The target is a GNAT family acetyltransferase from Bacillota: MEIYEVEKRTAQLLTSLLDIWEGSVRATHHFLSDAEIDRIREYVPQALTGVKHLIVAKNDRGEPVAFMGTDLDEQGDPYPLLYMKLM

The starting antibody Fv, numbered sequentially along its heavy (H:) and light (L:) chains, was: VH: QVQLVQSGAEVKKPGSSVKVSCKASGGTSELYVVGWVRQAPGQGLEWVGSVLPEFRSTNYARKFQGRVTITADKSSNIAYMELTSLRFEDTAVYYCARNDLDDSDGSSGNNLHAFDVWGQGTTVTVSS VL: QSALTQPPSASGSPGQSVTISCTGTYNDIGNSDYVSWYQQHAGKVPKLMIFEVSKRPSGVPDRFSGSKSGNTASLTVSGLQAEDEADYYCSSGPRSTIPLVFGGGTKLTVL

Structure prediction before any mutation:
């Protein structure tokens, strides 16, 4: 498994990460209603596109299996905006 | 060399709706943002909202939430902004603007907030 | 949303330098890499002059420069020319999911 920070975000990469997000959140975030998940899904592509740091883990076949997006809070400290892994 | 051409001027009554179109030509990027920015007479620029057409993902300014809908049709390369429940204060020139994210010359590949190509503007006049 | 504060006007003589400020919050400016500047001549559409604080699009002269210190971004126009007379707007989008905001605009007069 290799972990790297994305230098260029492409439609292909973001589509793969969106699929990981949706599969993971529906499998593991049962405290969110379907309506809440659907609302979050509407903005996830913007977050994946625009988050300051996008870190991806890929398997030995080069396929993305997890990601984390981070940004800064009001104090300038890093916090995860998005975190998902393929289950 | 993306060019953006908007639909023509509209005169609307208060309480009605307007839908402005923005057609792109010459672009080949699959990842781009289209923003809508308005300018009332003698006033500054005001962001209305944006869309990522690849994902149909939208974001709206808080003051327009609930009254604005921004859509895009990738097959026709047309984006739309619809504003409902029009008020006199909505009288403005409405611009569409665009930034291509996957063909950046520099580091604009994740910049949803810079618009380097602008449409000619569509004047919307709300009058009784 | 947070407003970005610009001086309403600025002026300079040909050949001089003029700096236009754009002040916001930490979230809008201090922590943002996505500060932009737009030039708008009377009756024309806006033109992007600076993006990502200090970068120039192709075709924008290098006498236009941008910088940021703390919660204030600055546009500097050096070697001022008559054609630089226009309205200038800063903008920022501090995060992918936070709305874009514009400054109120600065009318630059070339004396």
């Amino acid at each position: 498994m290799e972990i790297y920070e994305v230098e260029k975000r492409t439609a292909q990469l973001l589509t793969s990460l969106l699929d990981i997000w949706e599969g993971s959140v529906r499998a593991t975030h049962h405290f969110l209603s379907d309506a809440e998940i659907d609302r979050i899904r509407e903005y996830v592509p913007q977050a994946l596109t625009g988050v300051k740091h996008l870190i991806v883990a890929k398997n030995d076949r080069g396929e993305p299996v997890a990601f984390m997006g981070t940004d800064l809070d009001e104090q300038g400290d890093p916090y995860p905006l998005l975190y998902m892994k393929l289950m | 060399q993306v060019q953006l051409v908007q639909s023509g001027a509209e005169v609307k009554k208060p309480g009605s709706s307007v839908k402005v179109s923005c057609k792109a030509s010459g672009g080949t990027s699959e990842l781009y943002v289209v923003g809508w920015v308005r300018q009332a007479p003698g006033q500054g620029l005001e962001w209305v909202g944006s869309v990522l057409p690849e994902f149909r993902s939208t974001n709206y300014a808080r003051k327009f939430q609930g009254r604005v809908t921004i859509t895009a049709d990738k097959s026709s390369n047309i984006a739309y902004m619809e504003l409902t429940s029009l008020r006199f204060e909505d009288t403005a020139v409405y611009y569409c603007a665009r930034n291509d994210l996957d063909d950046s010359d520099g580091s604009s590949g994740n910049n949803l907030h810079a618009f380097d190509v602008w449409g000619q503007g569509t004047t919307v006049t709300v009058s009784s | 949303q947070s407003a970005l504060t610009q001086p309403p006007s600025a002026s300079g003589s040909p050949g001089q330098s003029v700096t236009i400020s754009c002040t916001g919050t930490y979230n809008d400016i201090g922590n943002s890499d996505y500060v932009s500047w737009y030039q708008q001549h009377a009756g024309k559409v806006p033109k992007l002059m600076i993006f990502e604080v200090s970068k120039r699009p192709s075709g924008v002269p290098d006498r236009f420069s941008g910088s940021k210190s703390g919660n204030t971004a600055s546009l500097t126009v050096s070697g001022l020319q008559a054609e630089d007379e226009a309205d200038y707007y800063c903008s920022s989008g501090p995060r992918s999911t936070i709305p874009l905001v514009f400054g109120g605009g600065t009318k630059l007069t070339v004396l």

Every structure and binding effect described here was predicted by computation, not measured in a lab.

Under L:N31I, the predicted interface became neither stronger nor weaker. H: and L: residues belong to the binder, and here L:Asn31 in CDR-L1 had rested against the target's Leu72. Isoleucine traded that contact for a backbone hydrogen bond to the target's Lys52, apparently an even exchange. The starting design remained the parent, the best design so far.

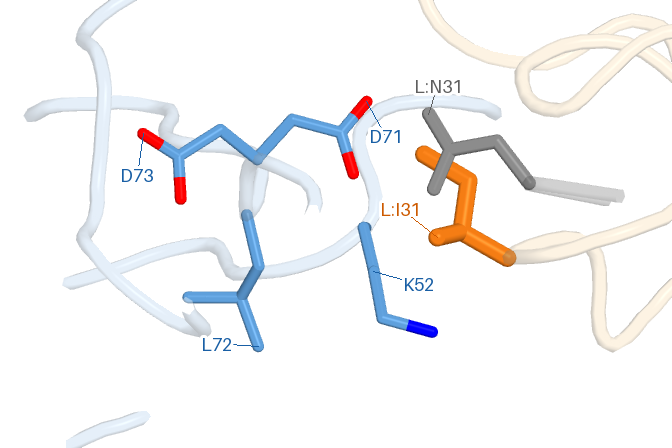
L:N31I, with the old side chain in gray, the new one in orange, and target residues Lys52, Asp71, Leu72 and Asp73 in blue. Each close-up shows one of several predicted models, with close polar atoms joined by dashes; the discussion ignores those that don't recur across predictions.

For the H:L52W/H:L101Q/H:S104N variant, computed binding was weaker than the parent's. The original residues only grazed the target: H:Leu52 at Pro45, Gln46 and Thr49, H:Leu101 at Thr49, and H:Ser104 at Lys8. The variant could not be placed reliably on the target. Tryptophan may have been too bulky, but its effect could not be separated from the others.

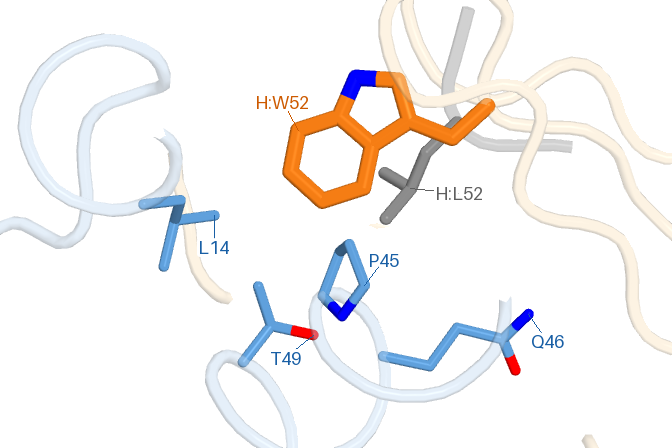
H:L52W with target residues Leu14, Pro45, Gln46 and Thr49.

The binder bearing H:E30D/H:F55P/H:T58S outperformed the parent in predicted binding. H:Glu30 had only brushed the target's Ala11, whereas the shorter aspartate hydrogen-bonded to its backbone. In CDR-H2, H:Phe55 had lain against the target's Leu14, Leu18 and Pro45, and proline gave up Leu18 while adding Ala11 and Thr15. H:Ser58 kept threonine's backbone hydrogen bond to Gln46 and added backbone and side-chain bonds to Glu42. Elsewhere, L:Ile98 settled against Gln46.

Smaller side chains may have let the loops fit these target helices more closely, though no single mutation can take the credit. All three were carried forward in the new parent.

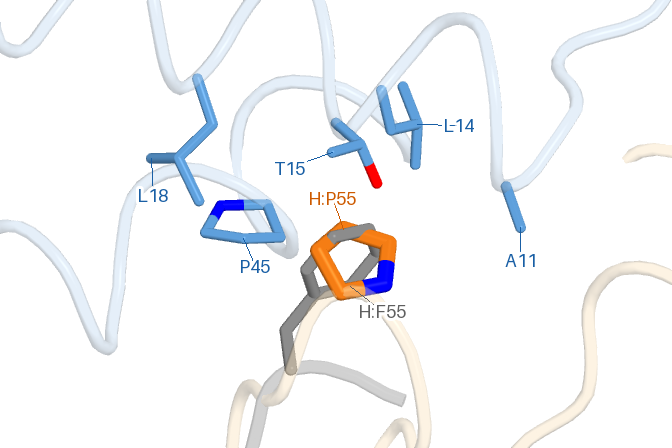
H:F55P with target residues Ala11, Leu14, Thr15, Leu18 and Pro45.

With H:E54G/H:N59K, binding was expected to fall sharply relative to the parent. H:Glu54 had made marginal contact with the target's Ala11, as had H:Asn59 with Gln46, and the variant yielded no trustworthy bound structure. Such light contacts hardly explain the loss. Glycine might have loosened CDR-H2, or the long lysine might have crowded the interface.

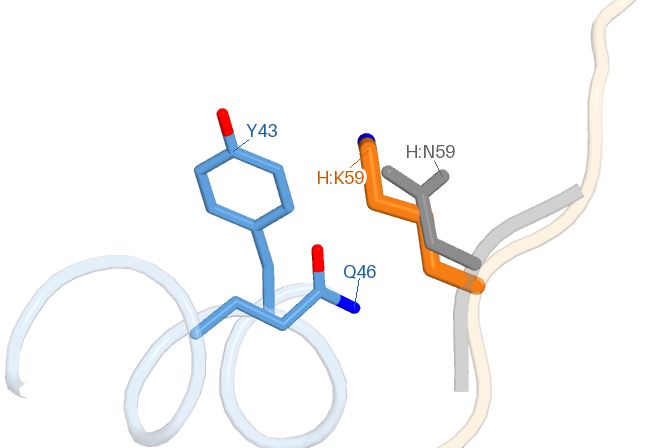
H:N59K laid onto the parent's pose, with target residues Tyr43 and Gln46.

Following H:S57G, modelled binding was greatly reduced. H:Ser57 had hydrogen-bonded to the target's Glu42 backbone and to Gln46 while nestling against Pro45 and Gln46. With glycine, no convincing binding arrangement emerged. This lone mutation suggested that the serine mattered, probably through its hydroxyl, although glycine's extra flexibility could also have contributed.

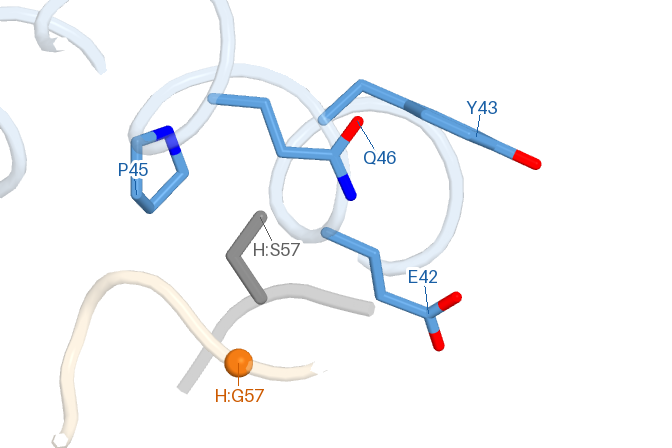
H:S57G with target residues Glu42, Tyr43, Pro45 and Gln46.

Under H:P55S/L:N27Y, the predicted interface became much weaker. H:Pro55 had sat against the target's Ala11, Leu14, Thr15 and Pro45, while L:Asn27 had no consistent contact. The variant's position on the target was uncertain. Replacing a rigid, nonpolar ring with serine plausibly suited this largely hydrophobic patch poorly, but the tyrosine could not be ruled out.

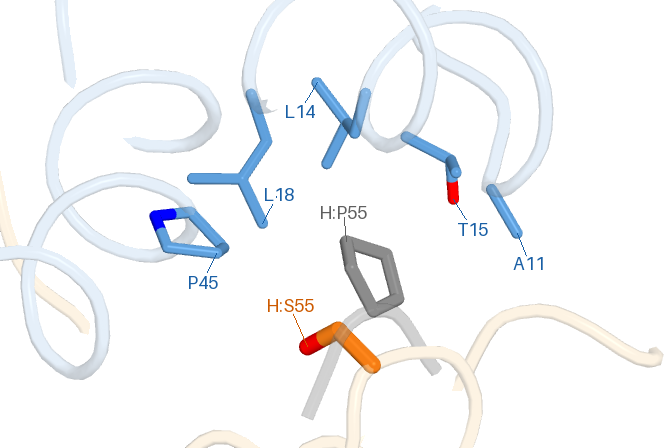
H:P55S laid onto the parent's pose, with target residues Ala11, Leu14, Thr15, Leu18 and Pro45.

For the H:L31S/L:Y26W variant, computed binding was far weaker than the parent's. H:Leu31 in CDR-H1 had covered the target's Arg9, Ala11 and Leu14, and serine replaced that packing with a hydrogen bond to the Ala11 backbone. L:Trp26 kept tyrosine's contact with Glu74 and added Asp73. H:Pro55 also reached Leu18, while L:Ile98 lost its packing against Gln46. The new contacts may not have repaid the loss of leucine's nonpolar surface.

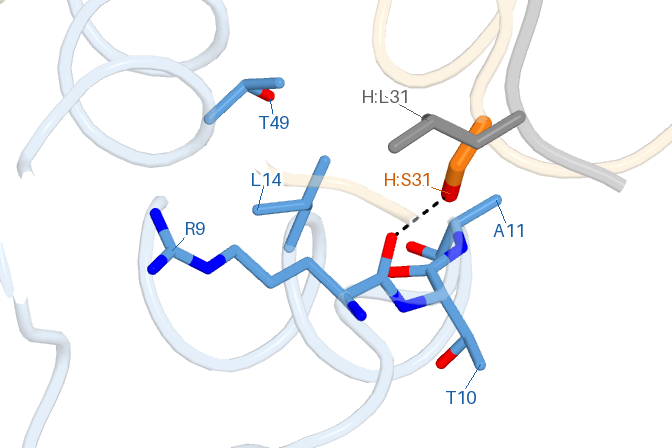
H:L31S with target residues Arg9, Thr10, Ala11, Leu14 and Thr49.

The binder bearing L:P99I was predicted to outperform the parent. Neither proline nor isoleucine at this CDR-L3 position held a steady contact with the target, but neighboring L:Ile98 gained a backbone hydrogen bond to the target's Gln46. Proline restricts backbone geometry, so removing it may have let the loop turn toward that partner. This variant became the parent.

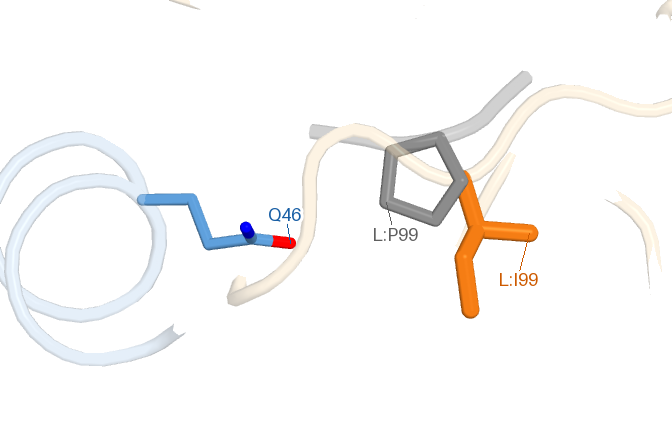
L:P99I with target residue Gln46.

With H:L52I/H:R56S, binding was expected to stay level with the parent. H:Leu52 had leaned on the target's Pro45, and isoleucine shifted to Gln46. H:Arg56 had formed a salt bridge with Glu42, whereas serine merely skimmed Glu42 and Pro45. H:Leu31 and H:Pro55 also lost their packing against Ala11, and H:Ser57 its bond to the Gln46 backbone. The salt bridge thus seemed dispensable, at least in this pairing. The parent was kept.

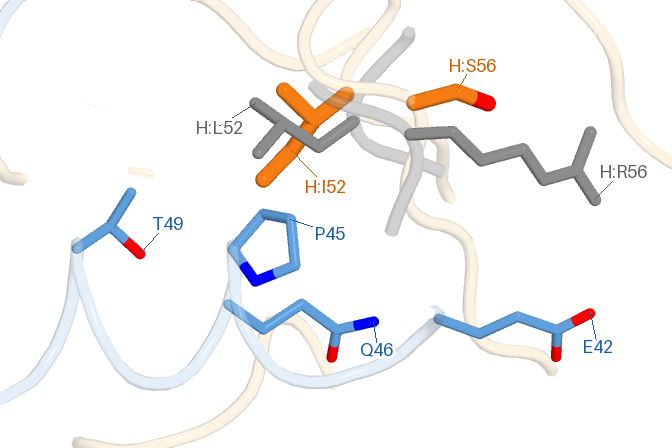
H:L52I/H:R56S with target residues Glu42, Pro45, Gln46 and Thr49.

Following H:S57R, predicted binding dropped steeply. The parent's H:Ser57 lay against the target's Pro45 and hydrogen-bonded to the backbones of Glu42 and Gln46, as well as the Gln46 side chain. The arginine variant had no dependable placement. Together with the glycine result, this suggested a snug site that favored a small polar side chain.

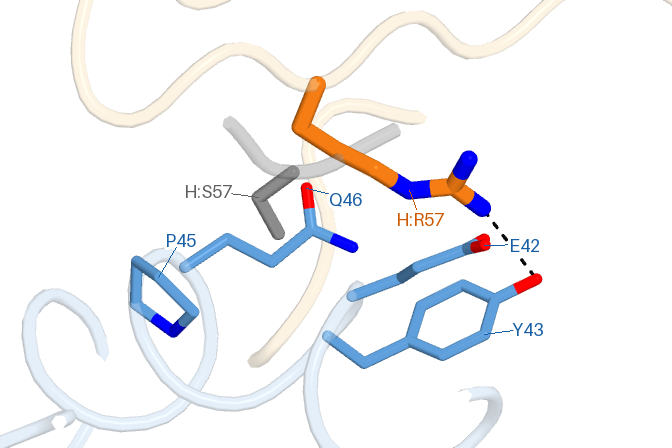
H:S57R with target residues Glu42, Tyr43, Pro45 and Gln46.

Under H:S57H/L:I98H, the modelled interface became far weaker. H:His57 preserved most of serine's contacts but lost the bond to the target's Gln46 backbone. L:His98 exchanged isoleucine's packing and backbone bond with Gln46 for a hydrogen bond to Thr49. H:Asn110 gained contacts with Lys8 and Arg9, but H:Leu52 came away from Pro45, H:Pro55 from Ala11, and H:Arg56 lost its salt bridge to Glu42. Either histidine could have disturbed the fit around Gln46.

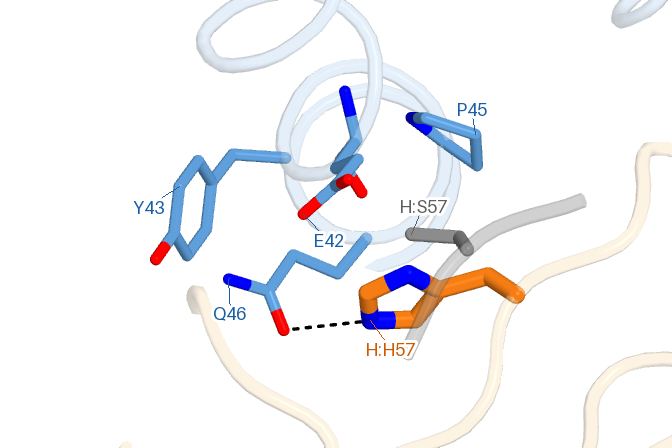
H:S57H with target residues Glu42, Tyr43, Pro45 and Gln46.

For the L:T97V variant, computed binding was much weaker than the parent's. Threonine and valine both made only glancing contact with the target's Gln46, so the local contacts did not explain it. Across the interface, H:Pro55 lost Ala11, H:Ser57 lost its bond to the Gln46 backbone, and H:Ser58 lost its backbone bond to Glu42. Since valine swaps a hydroxyl for a methyl, that hydroxyl may have helped hold the loops in position.

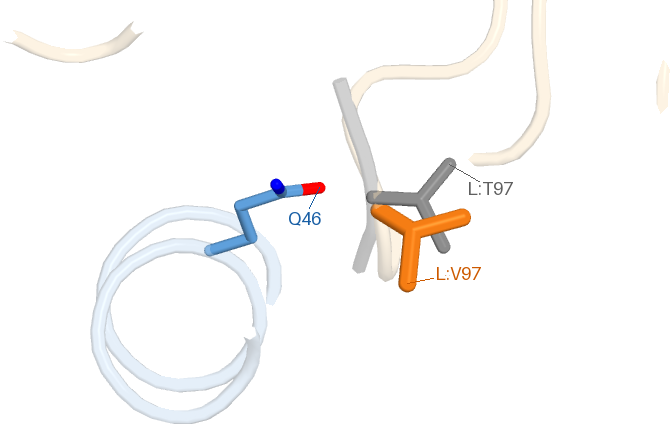
L:T97V with target residue Gln46.

The binder bearing H:L31A/L:N31Y underperformed the parent in predicted binding. Alanine reduced H:Leu31's packing against the target's Arg9, Ala11 and Leu14 to a faint touch on Arg9. L:Tyr31 hydrogen-bonded to Asp71 and the Leu72 backbone, residues that asparagine had only grazed in this parent. H:Pro55 traded Ala11 for Leu18, and H:Leu112 gained Gln46. Again, new polar contacts may have fallen short of replacing the leucine.

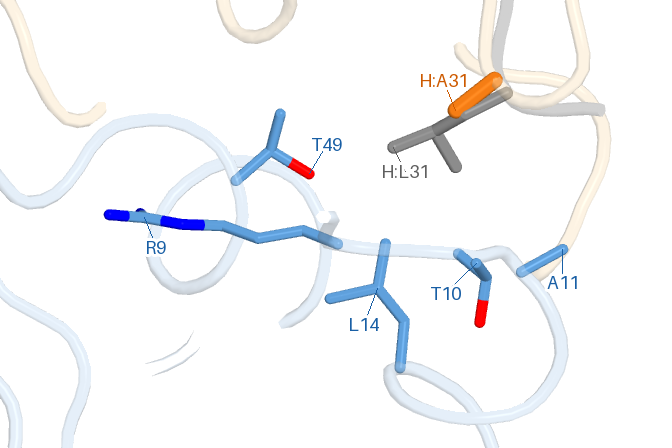
H:L31A with target residues Arg9, Thr10, Ala11, Leu14 and Thr49.

With H:L31V/L:I98T, binding was expected to match the parent's. H:Val31 retained the target's Ala11 and Leu14 and exchanged Arg9 for Thr10. L:Thr98 kept isoleucine's packing and backbone bond with Gln46 and added a side-chain hydrogen bond. Elsewhere, H:Glu54 gained Ala11, H:Asp102 gained Lys8, H:Pro55 traded Ala11 for Leu18, and H:Leu52 lost Pro45.

Alongside the serine and alanine variants, this suggested that a branched hydrophobic residue could stand in for H:Leu31, although each comparison included a second mutation. The parent stayed unchanged.

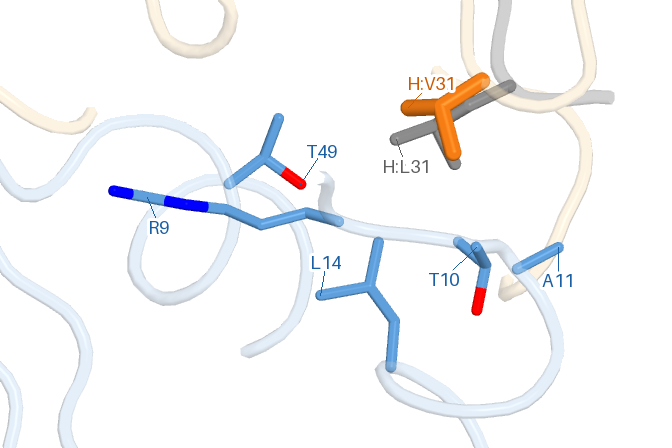
H:L31V with target residues Arg9, Thr10, Ala11, Leu14 and Thr49.

Following H:N110K/L:S96D, modelled binding was severely reduced. H:Asn110 in CDR-H3 had rested against the target's Arg9, while L:Ser96 lightly touched Gln46, Ala47, Gly50 and Val51. No reliable complex emerged for the variant. Lysine might have been repelled by Arg9, or aspartate might have been costly to bury beside an uncharged surface.

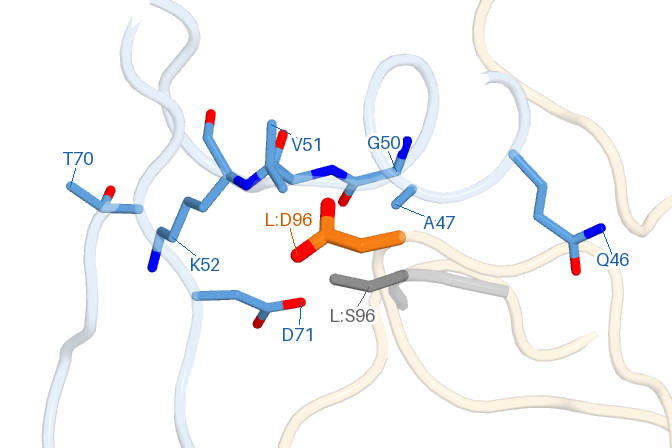
L:S96D laid onto the parent's pose, with target residues including Gln46, Ala47, Gly50 and Val51.

The binder bearing H:P53A/H:A114R was predicted to outperform the parent. Neither position made a lasting target contact before or after mutation. However, H:Asn110 gained packing against the target's Gly50 and a hydrogen bond to the Val51 backbone, while H:Leu112 reached Gln46. The benefit was presumably indirect, through loop shape, and could not be assigned to either mutation alone. Both were kept.

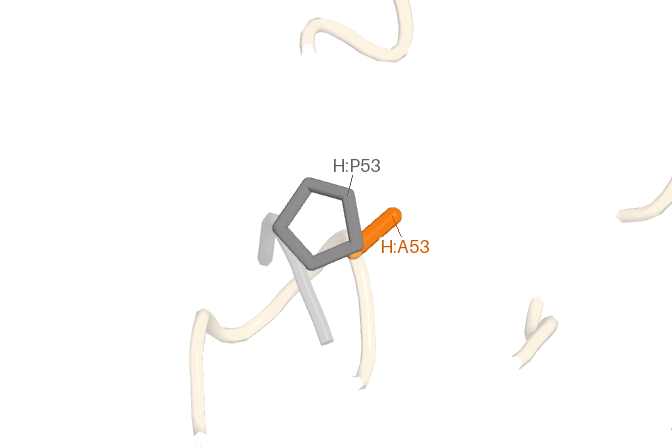
H:P53A, with no target residue close enough to be drawn.

That variant was the best overall, combining H:E30D/H:P53A/H:F55P/H:T58S/H:A114R/L:P99I. Its predicted binding was far better than the starting design's, and its interface was modelled with confidence.

Its sequence was: VH: QVQLVQSGAEVKKPGSSVKVSCKASGGTSDLYVVGWVRQAPGQGLEWVGSVLAEPRSSNYARKFQGRVTITADKSSNIAYMELTSLRFEDTAVYYCARNDLDDSDGSSGNNLHRFDVWGQGTTVTVSS VL: QSALTQPPSASGSPGQSVTISCTGTYNDIGNSDYVSWYQQHAGKVPKLMIFEVSKRPSGVPDRFSGSKSGNTASLTVSGLQAEDEADYYCSSGPRSTIILVFGGGTKLTVL

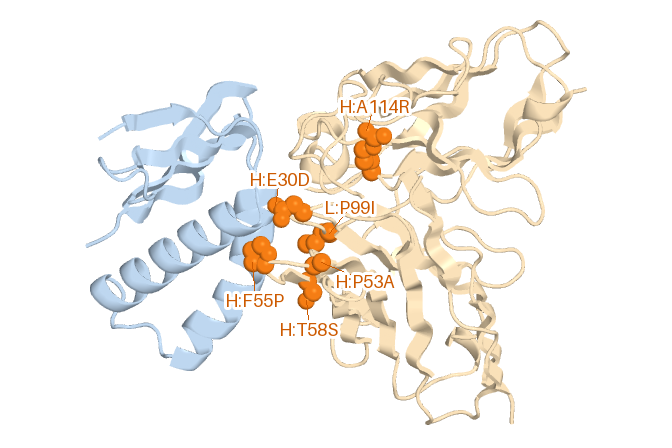
The final complex, with the target in pale blue, the binder in pale orange, and side chains that differ from the start as orange spheres.

For this target, the predictions favored a close, hydrogen-bonded fit to the helix carrying Glu42, Pro45 and Gln46. A small polar residue at H:Ser57 was the clearest preference. H:Ser58 and H:Asn59 added hydrogen bonds beside it, and L:Ile98 engaged Gln46 through its backbone, a role threonine also appeared able to fill. H:Arg56's salt bridge seemed optional. On the target's Ala11 and Leu14 patch, the favored designs had a branched hydrophobic side chain such as H:Leu31 and the compact ring of H:Pro55, with H:Asp30 bonding to the Ala11 backbone.

Around the target's Gly50 and Val51, the best model used uncharged residues: H:Leu112 for packing, and H:Asn110 and L:Ser96 for bonds to the backbone. L:Arg95 paired with Asp71, and L:Tyr26 rested against Glu74. Residues with little or no contact mattered too, as the predictions favored keeping L:Thr97 and introducing L:Ile99 and the H:Ala53/H:Arg114 pair.

The predictions argued most directly against removing or greatly enlarging the H:Ser57 side chain and against replacing L:Thr97 with valine. With less certainty, because the mutations came in groups, they also disfavored shrinking H:Leu31 to alanine or serine, replacing H:Pro55 with serine, putting tryptophan at H:Leu52 or glycine at H:Glu54, and introducing lysine at H:Asn59 or H:Asn110 or aspartate at L:Ser96.